# Reading an antibody interface on ExbD

The target site mixes small hydrophobic side chains with acidic and amide groups, spread over a helix, strands and loops. A binder has to cover the nonpolar parts while replacing the hydrogen bonds to water that buried polar groups give up. The target is biopolymer transporter ExbD from Actinomycetota, possibly just one domain of it, and the binder is an antibody Fv.

Target sequence: MPERYDLRAMQYGPDPMMFFEDTFNRISAELNPGQEATVVVNPEKMNEPVAQIANLAEASGLSVIMVRETASDEAVIEVKKRAA

Starting design: VH: DVQLQESGPSLVKPSQTLSLTCSVTGDSITSNAWSWIRKFPGNRLEYMGYVFPSGNAIYNPSLKSRISITRDTSKNQYYLDLNSVTTEDTATYYCANLNLDYWGQGTLVTVSA VL: DIVLTQSPATLSVTPGNSVSLSCRASQSVGKKLHWYQQKSHESPRLLIKAATTRMSGIPSRFSGSGSGTDFTLSINSVETEDFGMYFCQQQHGLTWTFGGGTKLEIK

Predicted complex (target, then binder):
């Protein structure tokens, strides 16, 4: 089963790019190569588009499988840790 | 410094596939997500879609299944394929990074019988 | 789709005067609204991101304001180099759209 990281209730701070960069680095370190995860974010808590946030996952060694907006306050980013 | 340059045919016949290449210099295409935008006669802009470093893409729903954006990391290039074109696809096509702060020069593609 | 309506379509101004360009969204986009300038024979240039943040190298006479559905690009003391097209663009959700543009021209 894919891991699930629900970040909607978290405070992203004054710099959401820094928050998500750090968060994706931590998620990547927790996953095994090839393991999938679902990351849920609230687009209303940031000025950056969800795709820009998803691109930070790519920089952390997580391939973006899918990005979906399911509500104005809910977007889903599906990722897979790249094989070493 | 990051530079983008579009290349491809300037004339395509209706029903054919429009294929364009964006060559990126000054950065690796694996370090960003990359976009295609077009500008129609009459100055209307349309965001066509973008591709992540992993190769997955998000497309404008109005272009549905006739658009494909792909990459070749060994050539540091990414591509636009637009199938089944009509004269309404005549536009200047731009490549750009995800958030549009770096743009190519644009290439005019005319679709004409 | 989120429709962005820019007004006026054409704005004629004498250099030295100030202008305001409007962009209205059909639904809230928060502050995910960006402004671009396109001069003849050039690619678009990002001026203002996230409604209010002026990009590096953009003259201070440009400023942006608004949130939600109503946005304004202001140009104080228009210079001759400012004439051209201005577009707003929203990045709410996954389906991103541009406004129809405002042409800024010499009076």
């Amino acid at each position: 089963m894919p891991e699930r990281y629900d970040l909607r209730a978290m405070q992203y701070g004054p710099d959401p790019m820094m928050f998500f960069e750090d968060t994706f680095n931590r998620i990547s370190a927790e996953l095994n190569p090839g393991q999938e995860a679902t990351v849920v974010v609230n687009p209303e808590k940031m000025n950056e588009p969800v795709a820009q946030i998803a691109n930070l996952a790519e920089a952390s060694g997580l391939s973006v499988i899918m990005v979906r907006e399911t509500a104005s306050d809910e977007a889903v980013i599906e990722v897979k840790k790249r094989a070493a | 410094d990051v530079q983008l340059q579009e290349s491809g045919p300037s004339l395509v016949k209706p029903s054919q596939t429009l294929s364009l290449t964006c060559s990126v210099t000054g950065d690796s295409i694996t370090s960003n997500a990359w976009s295609w935008i077009r500008k129609f006669p009459g100055n209307r802009l349309e965001y066509m879609g973008y591709v992540f470093p992993s190769g997955n893409a998000i497309y404008n729903p109005s272009l549905k299944s006739r658009i494909s954006i792909t990459r070749d990391t060994s050539k540091n290039q990414y591509y636009l394929d637009l199938n089944s074109v009509t004269t309404e696809d005549t536009a200047t096509y731009y490549c750009a990074n995800l958030n549009l702060d770096y743009w190519g020069q644009g290439t005019l593609v005319t679709v004409s019988a | 789709d989120i429709v962005l309506t820019q007004s006026p379509a054409t704005l004629s101004v004498t250099p030295g005067n100030s202008v305001s360009l409007s962009c209205r969204a059909s639904q809230s986009v928060g502050k995910k609204l960006h402004w671009y300038q396109q001069k003849s024979h050039e690619s678009p240039r990002l001026l203002i991101k996230a409604a209010t943040t002026r990009m590096s190298g953009i003259p201070s006479r440009f400023s942006g304001s608004g949130s939600g559905t109503d946005f304004t690009l202001s140009i104080n003391s228009v210079e001759t180099e400012d004439f051209g097209m201005y577009f707003c663009q929203q990045q709410h959700g996954l389906t991103w759209t541009f406004g129809g543009g405002t042409k800024l021209e010499i009076k």

All structures and outcomes here are computed predictions, untested by experiment. Numbering runs sequentially along each chain instead of following an antibody scheme. Binder residues are labelled heavy or light; all others belong to the target. Each design is built on and compared with the current lead, initially the starting design.

## Heavy I58Q

Summarise the predicted binding consequence of heavy I58Q.

Result: Enhanced binding is predicted, and this design becomes the current lead.

In CDR-H2, heavy Ile58 only grazes target Val67, as does the glutamine. Elsewhere, heavy Asn32 and Ser54 lose hydrogen bonds to target Asn55 and the Val64 backbone, and heavy Phe52 leaves Ala51. An amide may suit a strand edge, but these contacts do not explain the gain.

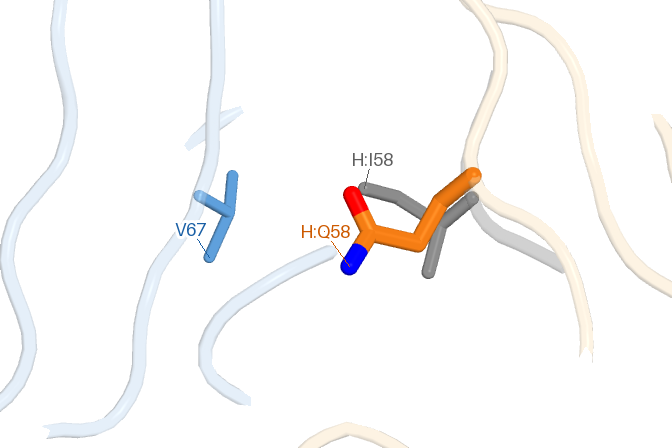
Heavy I58Q beside target Val67, with the old side chain gray, the new one orange and target residues blue. Each close-up shows one of several predicted models, with close polar atoms joined by dashes; the discussion ignores those that don't recur across predictions.

## Light K32E

What does light K32E do to binding?

Result: It sharply weakens predicted binding, so the current lead stays.

Light Lys32, in CDR-L1, hydrogen-bonds to the backbone of target Pro43 and Met46 and lies against Asn47, Glu48 and Pro49. With glutamate, no reliable complex emerges. A carboxylate cannot donate to backbone carbonyls, and nearby Glu48 probably repels it.

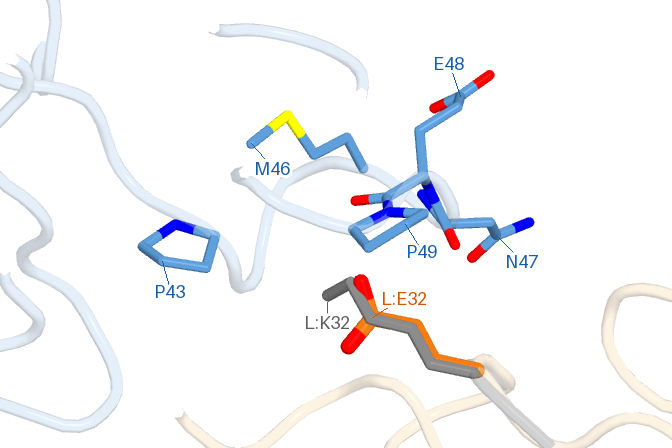
Light K32E, laid onto the earlier design's pose, with target Pro43, Met46, Asn47, Glu48 and Pro49.

## Heavy S54R

Would the heavy S54R variant bind less well than the current lead?

Result: Yes, far less well in the prediction, and the mutation is dropped.

Heavy Ser54, in CDR-H2, hydrogen-bonds to target Glu58 through both backbone and side chain, and rests against Ser63. The arginine variant cannot be placed with confidence. Although its charge complements Glu58, arginine is probably too large for this close fit.

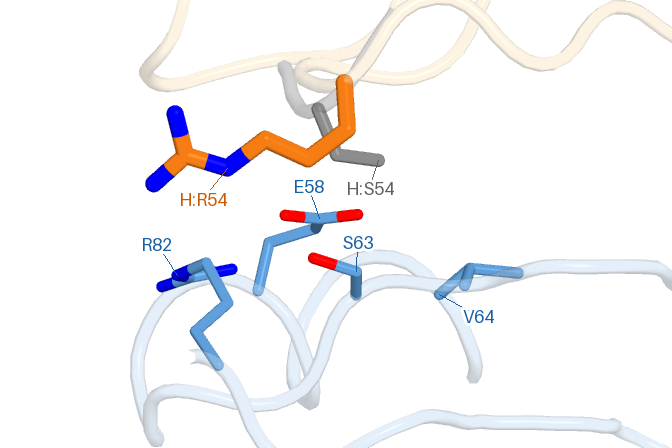
Heavy S54R with target Glu58, Ser63, Val64 and Arg82.

## Heavy F52N

I'm deciding whether to order heavy F52N. Does it bind better or worse than the current lead?

Result: Worse; predicted binding drops steeply, and the lead stands.

Heavy Phe52, in CDR-H2, spans target Ala54, Asn55 and Glu58 on the helix and Val64 and Val67 on the strand. With asparagine, the binding mode becomes uncertain. A small polar amide presumably cannot cover this broad, largely nonpolar patch.

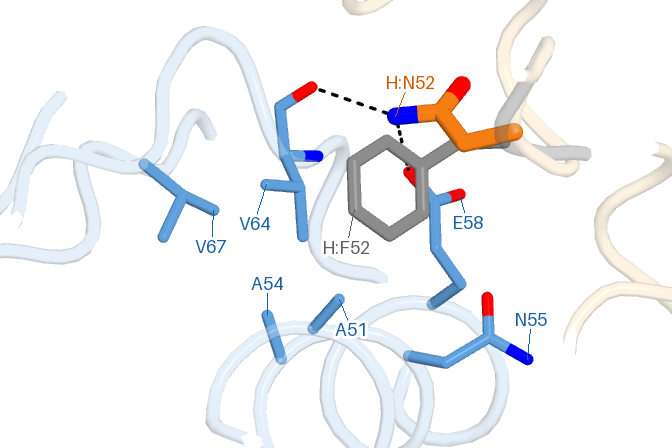
Heavy F52N with target Ala51, Ala54, Asn55, Glu58, Val64 and Val67.

## Light K32D + L94V

True or false: light K32D + L94V strengthens binding.

Result: False; modelled binding gets much weaker, and neither mutation is kept.

Light Lys32 normally holds the target loop from Pro43 to Pro49, while light Leu94, in CDR-L3, lies against Arg68 and Glu69. The variant yields no dependable arrangement. Aspartate may repeat glutamate's charge problem, and valine has less reach than leucine, but their effects cannot be separated.

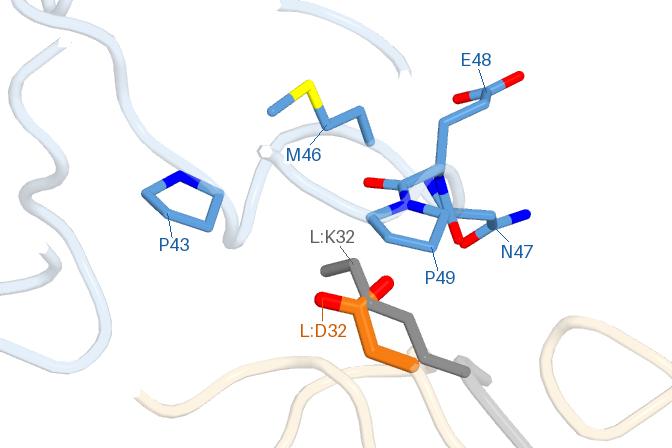
Light K32D with target Pro43, Met46, Asn47, Glu48 and Pro49.

## Heavy L98I + N99S

Summarise the predicted binding consequence of heavy L98I + N99S.

Result: Greatly reduced binding is predicted, leaving the lead unchanged.

In CDR-H3, heavy Leu98 covers target Ala51 and Gln52, and heavy Asn99 also touches Gln52. How the variant would sit is unresolved. Isoleucine branches closer to the backbone and serine is shorter, so either or both could spoil the fit against the helix.

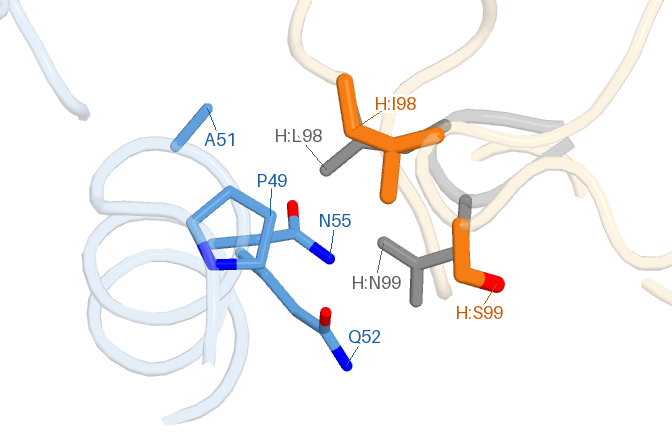
Heavy L98I + N99S with target Pro49, Ala51, Gln52 and Asn55.

## Heavy N32D

What does heavy N32D do to binding?

Result: It greatly strengthens predicted binding, giving a new current lead that also carries heavy I58Q.

Heavy Asn32, in CDR-H1, only brushes target Asn55 in the preceding lead, whereas aspartate hydrogen-bonds to it. A carboxylate is a good acceptor for an amide's NH₂ group. Yet the starting asparagine also bonded to Asn55, so that contact is unlikely to be the whole explanation.

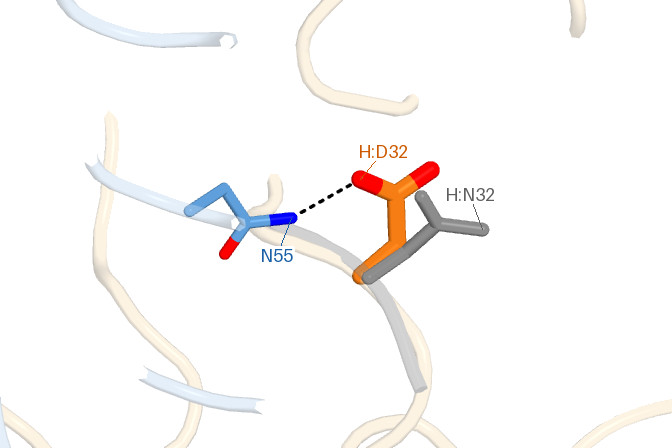
Heavy N32D with target Asn55.

## Heavy N56V + light H92K

Would the heavy N56V + light H92K variant bind less well than the current lead?

Result: No, it is expected to bind better, and both mutations join the lead.

In CDR-H2, heavy Asn56 touches target Val64 and hydrogen-bonds to its backbone; valine instead makes a hydrophobic contact with Ile65. In CDR-L3, light His92 skims Glu69 and Ser72, and lysine skims only Ser72.

Heavy Ser54 regains its bond to the Val64 backbone, and heavy Phe52 trades Glu58 for Ala51. Light Lys32 loses its Met46 bond and Glu48 contact. Better packing along the strand is plausible, but neither mutation can be credited alone.

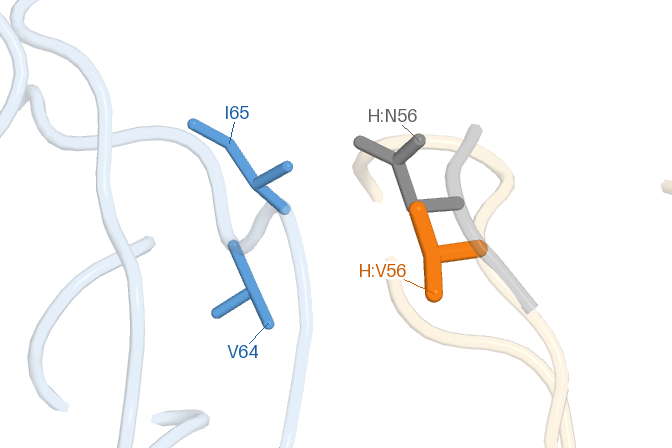
Heavy N56V with target Val64 and Ile65.

## Heavy F52L

I'm deciding whether to order heavy F52L. Does it bind better or worse than the current lead?

Result: Worse; computed binding falls a long way, so phenylalanine stays.

Leucine keeps the contacts with target Ala54 and Val64 but gives up Ala51, Asn55 and Val67. Heavy Ser54 also loses touch with Ser63. Together with heavy F52N, this suggests that the patch needs the ring's breadth as well as its hydrophobicity.

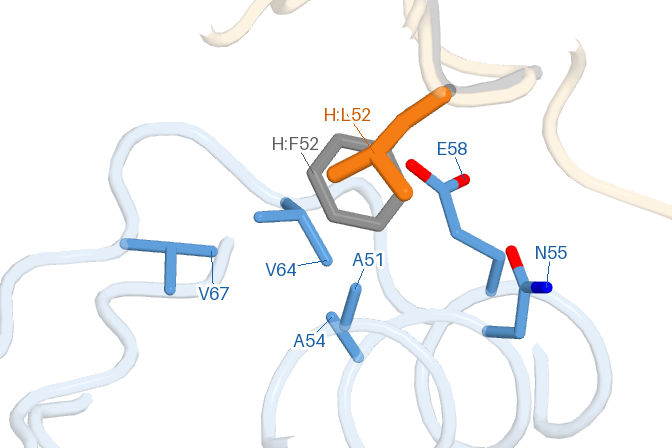
Heavy F52L with target Ala51, Ala54, Asn55, Glu58, Val64 and Val67.

## Light G93E + L94I

True or false: light G93E + L94I strengthens binding.

Result: False; predicted binding is far weaker, and the pair is set aside.

In CDR-L3, light Gly93 sits just within reach of target Glu69, and light Leu94 lies along Val67, Arg68 and Glu69. Neither replacement keeps a consistent contact, and heavy Asn99 loses its hydrogen bond to Gln52. Repulsion from Glu69, altered branching or both may displace the loop.

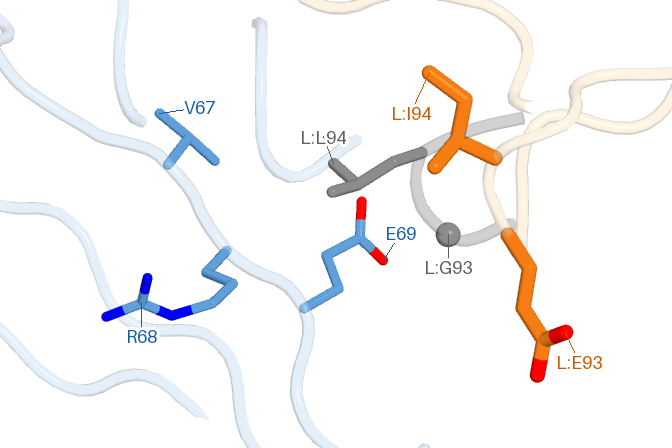
Light G93E + L94I with target Val67, Arg68 and Glu69.

## Light K32R + G93E

Summarise the predicted binding consequence of light K32R + G93E.

Result: Much reduced binding is predicted, and the current lead holds.

Arginine preserves light Lys32's bond to the target Pro43 backbone, leans on Pro43 instead of Asn47, and adds a salt bridge with Glu69. Light Glu93 finds no lasting partner, light Leu94 loses Glu69, and heavy Asn99 gains packing against Gln52. Both designs containing light G93E fare badly, which casts suspicion on it without clearing arginine.

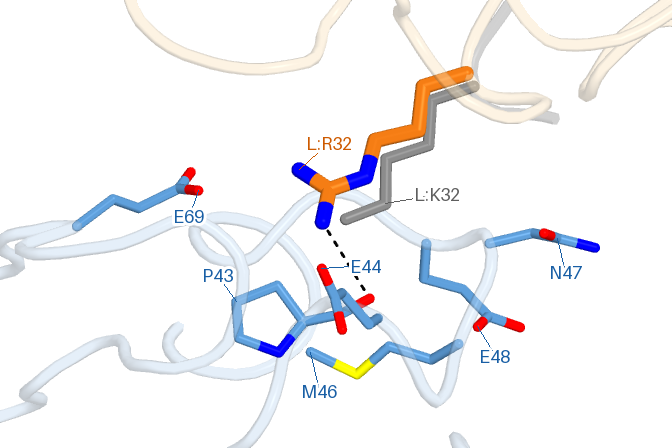
Light K32R with target Pro43, Glu44, Met46, Asn47, Glu48 and Glu69.

## Heavy D32T

What does heavy D32T do to binding?

Result: It weakens modelled binding, so aspartate is retained.

In the current lead, heavy Asp32 now only grazes target Asn55. Threonine hydrogen-bonds to Asn55, as does the heavy Ala33 backbone, while heavy Asn99 loses its bond to Gln52. Bonding to Asn55 therefore does not explain the preference here. Aspartate outperforms both neutral residues tried, so its charge may matter.

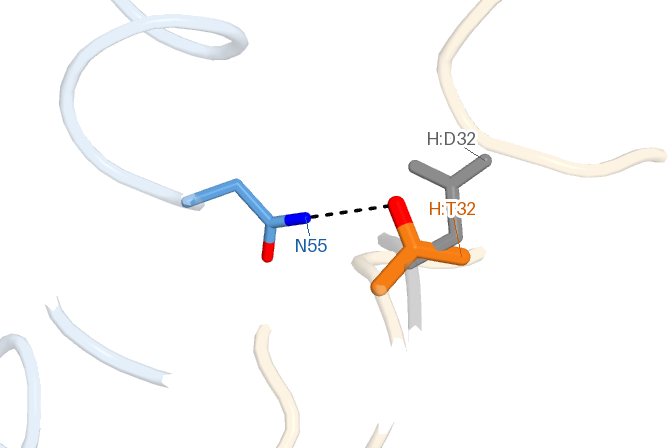
Heavy D32T with target Asn55.

## Light K32H

Would the light K32H variant bind less well than the current lead?

Result: Yes, it is predicted to bind much less well, and lysine stays.

Histidine still touches target Asn47 but exchanges the Pro43 backbone bond for bonds to the Met46 and Asn47 backbone. Light Lys31 gains contact with Asn47, and heavy Asn99 packs against Gln52. These additions do not compensate, perhaps because a shorter, mostly neutral ring lacks lysine's reach and charge.

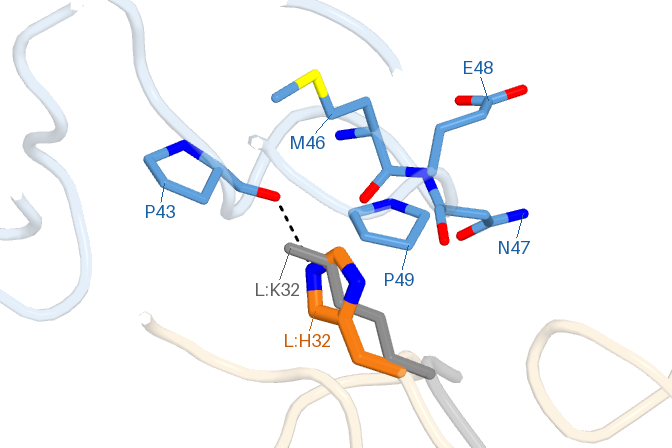
Light K32H with target Pro43, Met46, Asn47, Glu48 and Pro49.

## Light G93P

I'm deciding whether to order light G93P. Does it bind better or worse than the current lead?

Result: Worse; expected binding drops sharply, and the lead is unchanged.

Proline presses against target Glu69, which glycine scarcely reaches, so the contacts do not account for the loss. CDR-L3 may need a backbone shape that glycine allows, which would also fit the light G93E designs.

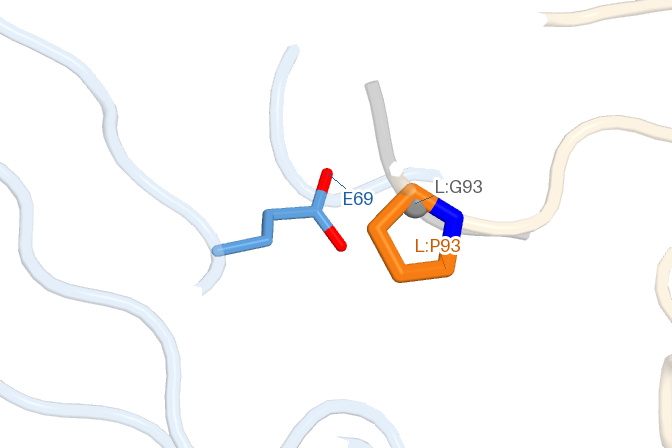
Light G93P with target Glu69.

## Heavy Y50L

True or false: heavy Y50L strengthens binding.

Result: False; predicted binding is essentially unchanged, and the current lead keeps tyrosine.

Heavy Tyr50, in CDR-H2, rests on target Ala51, while leucine makes only glancing contact. Heavy Asn99 also loses its bond to Gln52. Neither contact appears essential in this design.

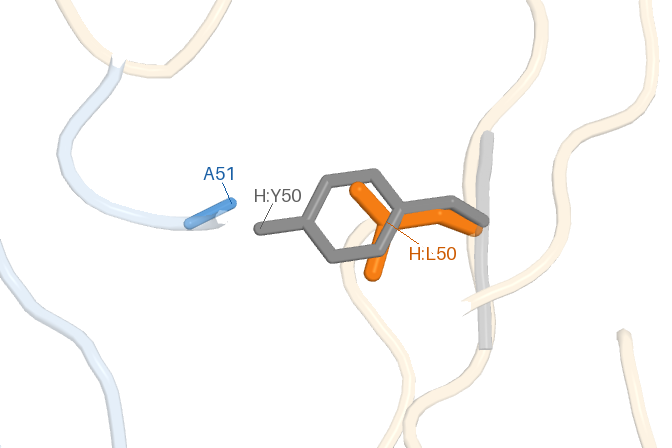
Heavy Y50L with target Ala51.

## The final design

The best design overall carries heavy N32D + N56V + I58Q + light H92K. It is predicted to bind far better than the start, with a confidently modelled interface in which heavy Gln58 hydrogen-bonds to the target Val67 backbone.

Final design: VH: DVQLQESGPSLVKPSQTLSLTCSVTGDSITSDAWSWIRKFPGNRLEYMGYVFPSGVAQYNPSLKSRISITRDTSKNQYYLDLNSVTTEDTATYYCANLNLDYWGQGTLVTVSA VL: DIVLTQSPATLSVTPGNSVSLSCRASQSVGKKLHWYQQKSHESPRLLIKAATTRMSGIPSRFSGSGSGTDFTLSINSVETEDFGMYFCQQQKGLTWTFGGGTKLEIK

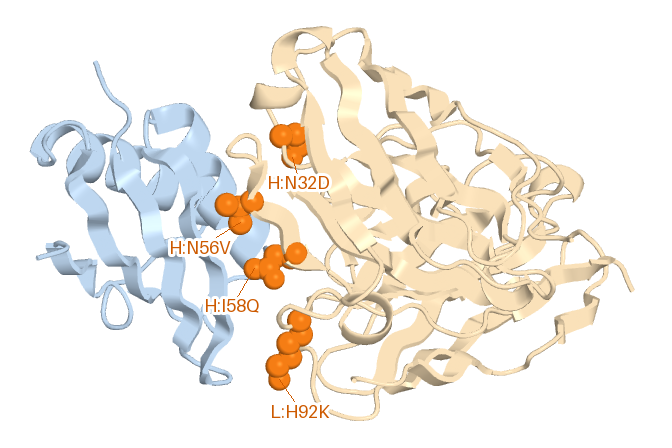
The whole final complex, with the target pale blue, the binder pale orange and side chains that differ from the start as orange spheres.

## What this target wants

The predictions favor a broad aromatic ring at heavy Phe52, bridging the target's helix and strand, and a small hydrogen-bonding residue at heavy Ser54, facing Glu58. They favor light Lys32 against the Pro43 loop, flexible light Gly93 near Glu69, and heavy Asp32 and Gln58, though the reasons for those last two remain uncertain.

Heavy Val56 and light Lys92 are supported only as a pair. Heavy Leu98 and Asn99 on the helix, and light Leu94 on the strand, seem worth keeping, although none is mutated alone. Light Gln91 and Trp96 cover target Pro49 but go untested, while heavy Tyr50 tolerates leucine.

The predictions argue against acids or histidine at light 32, arginine at heavy 54, smaller side chains at heavy 52, and proline or probably glutamate at light 93.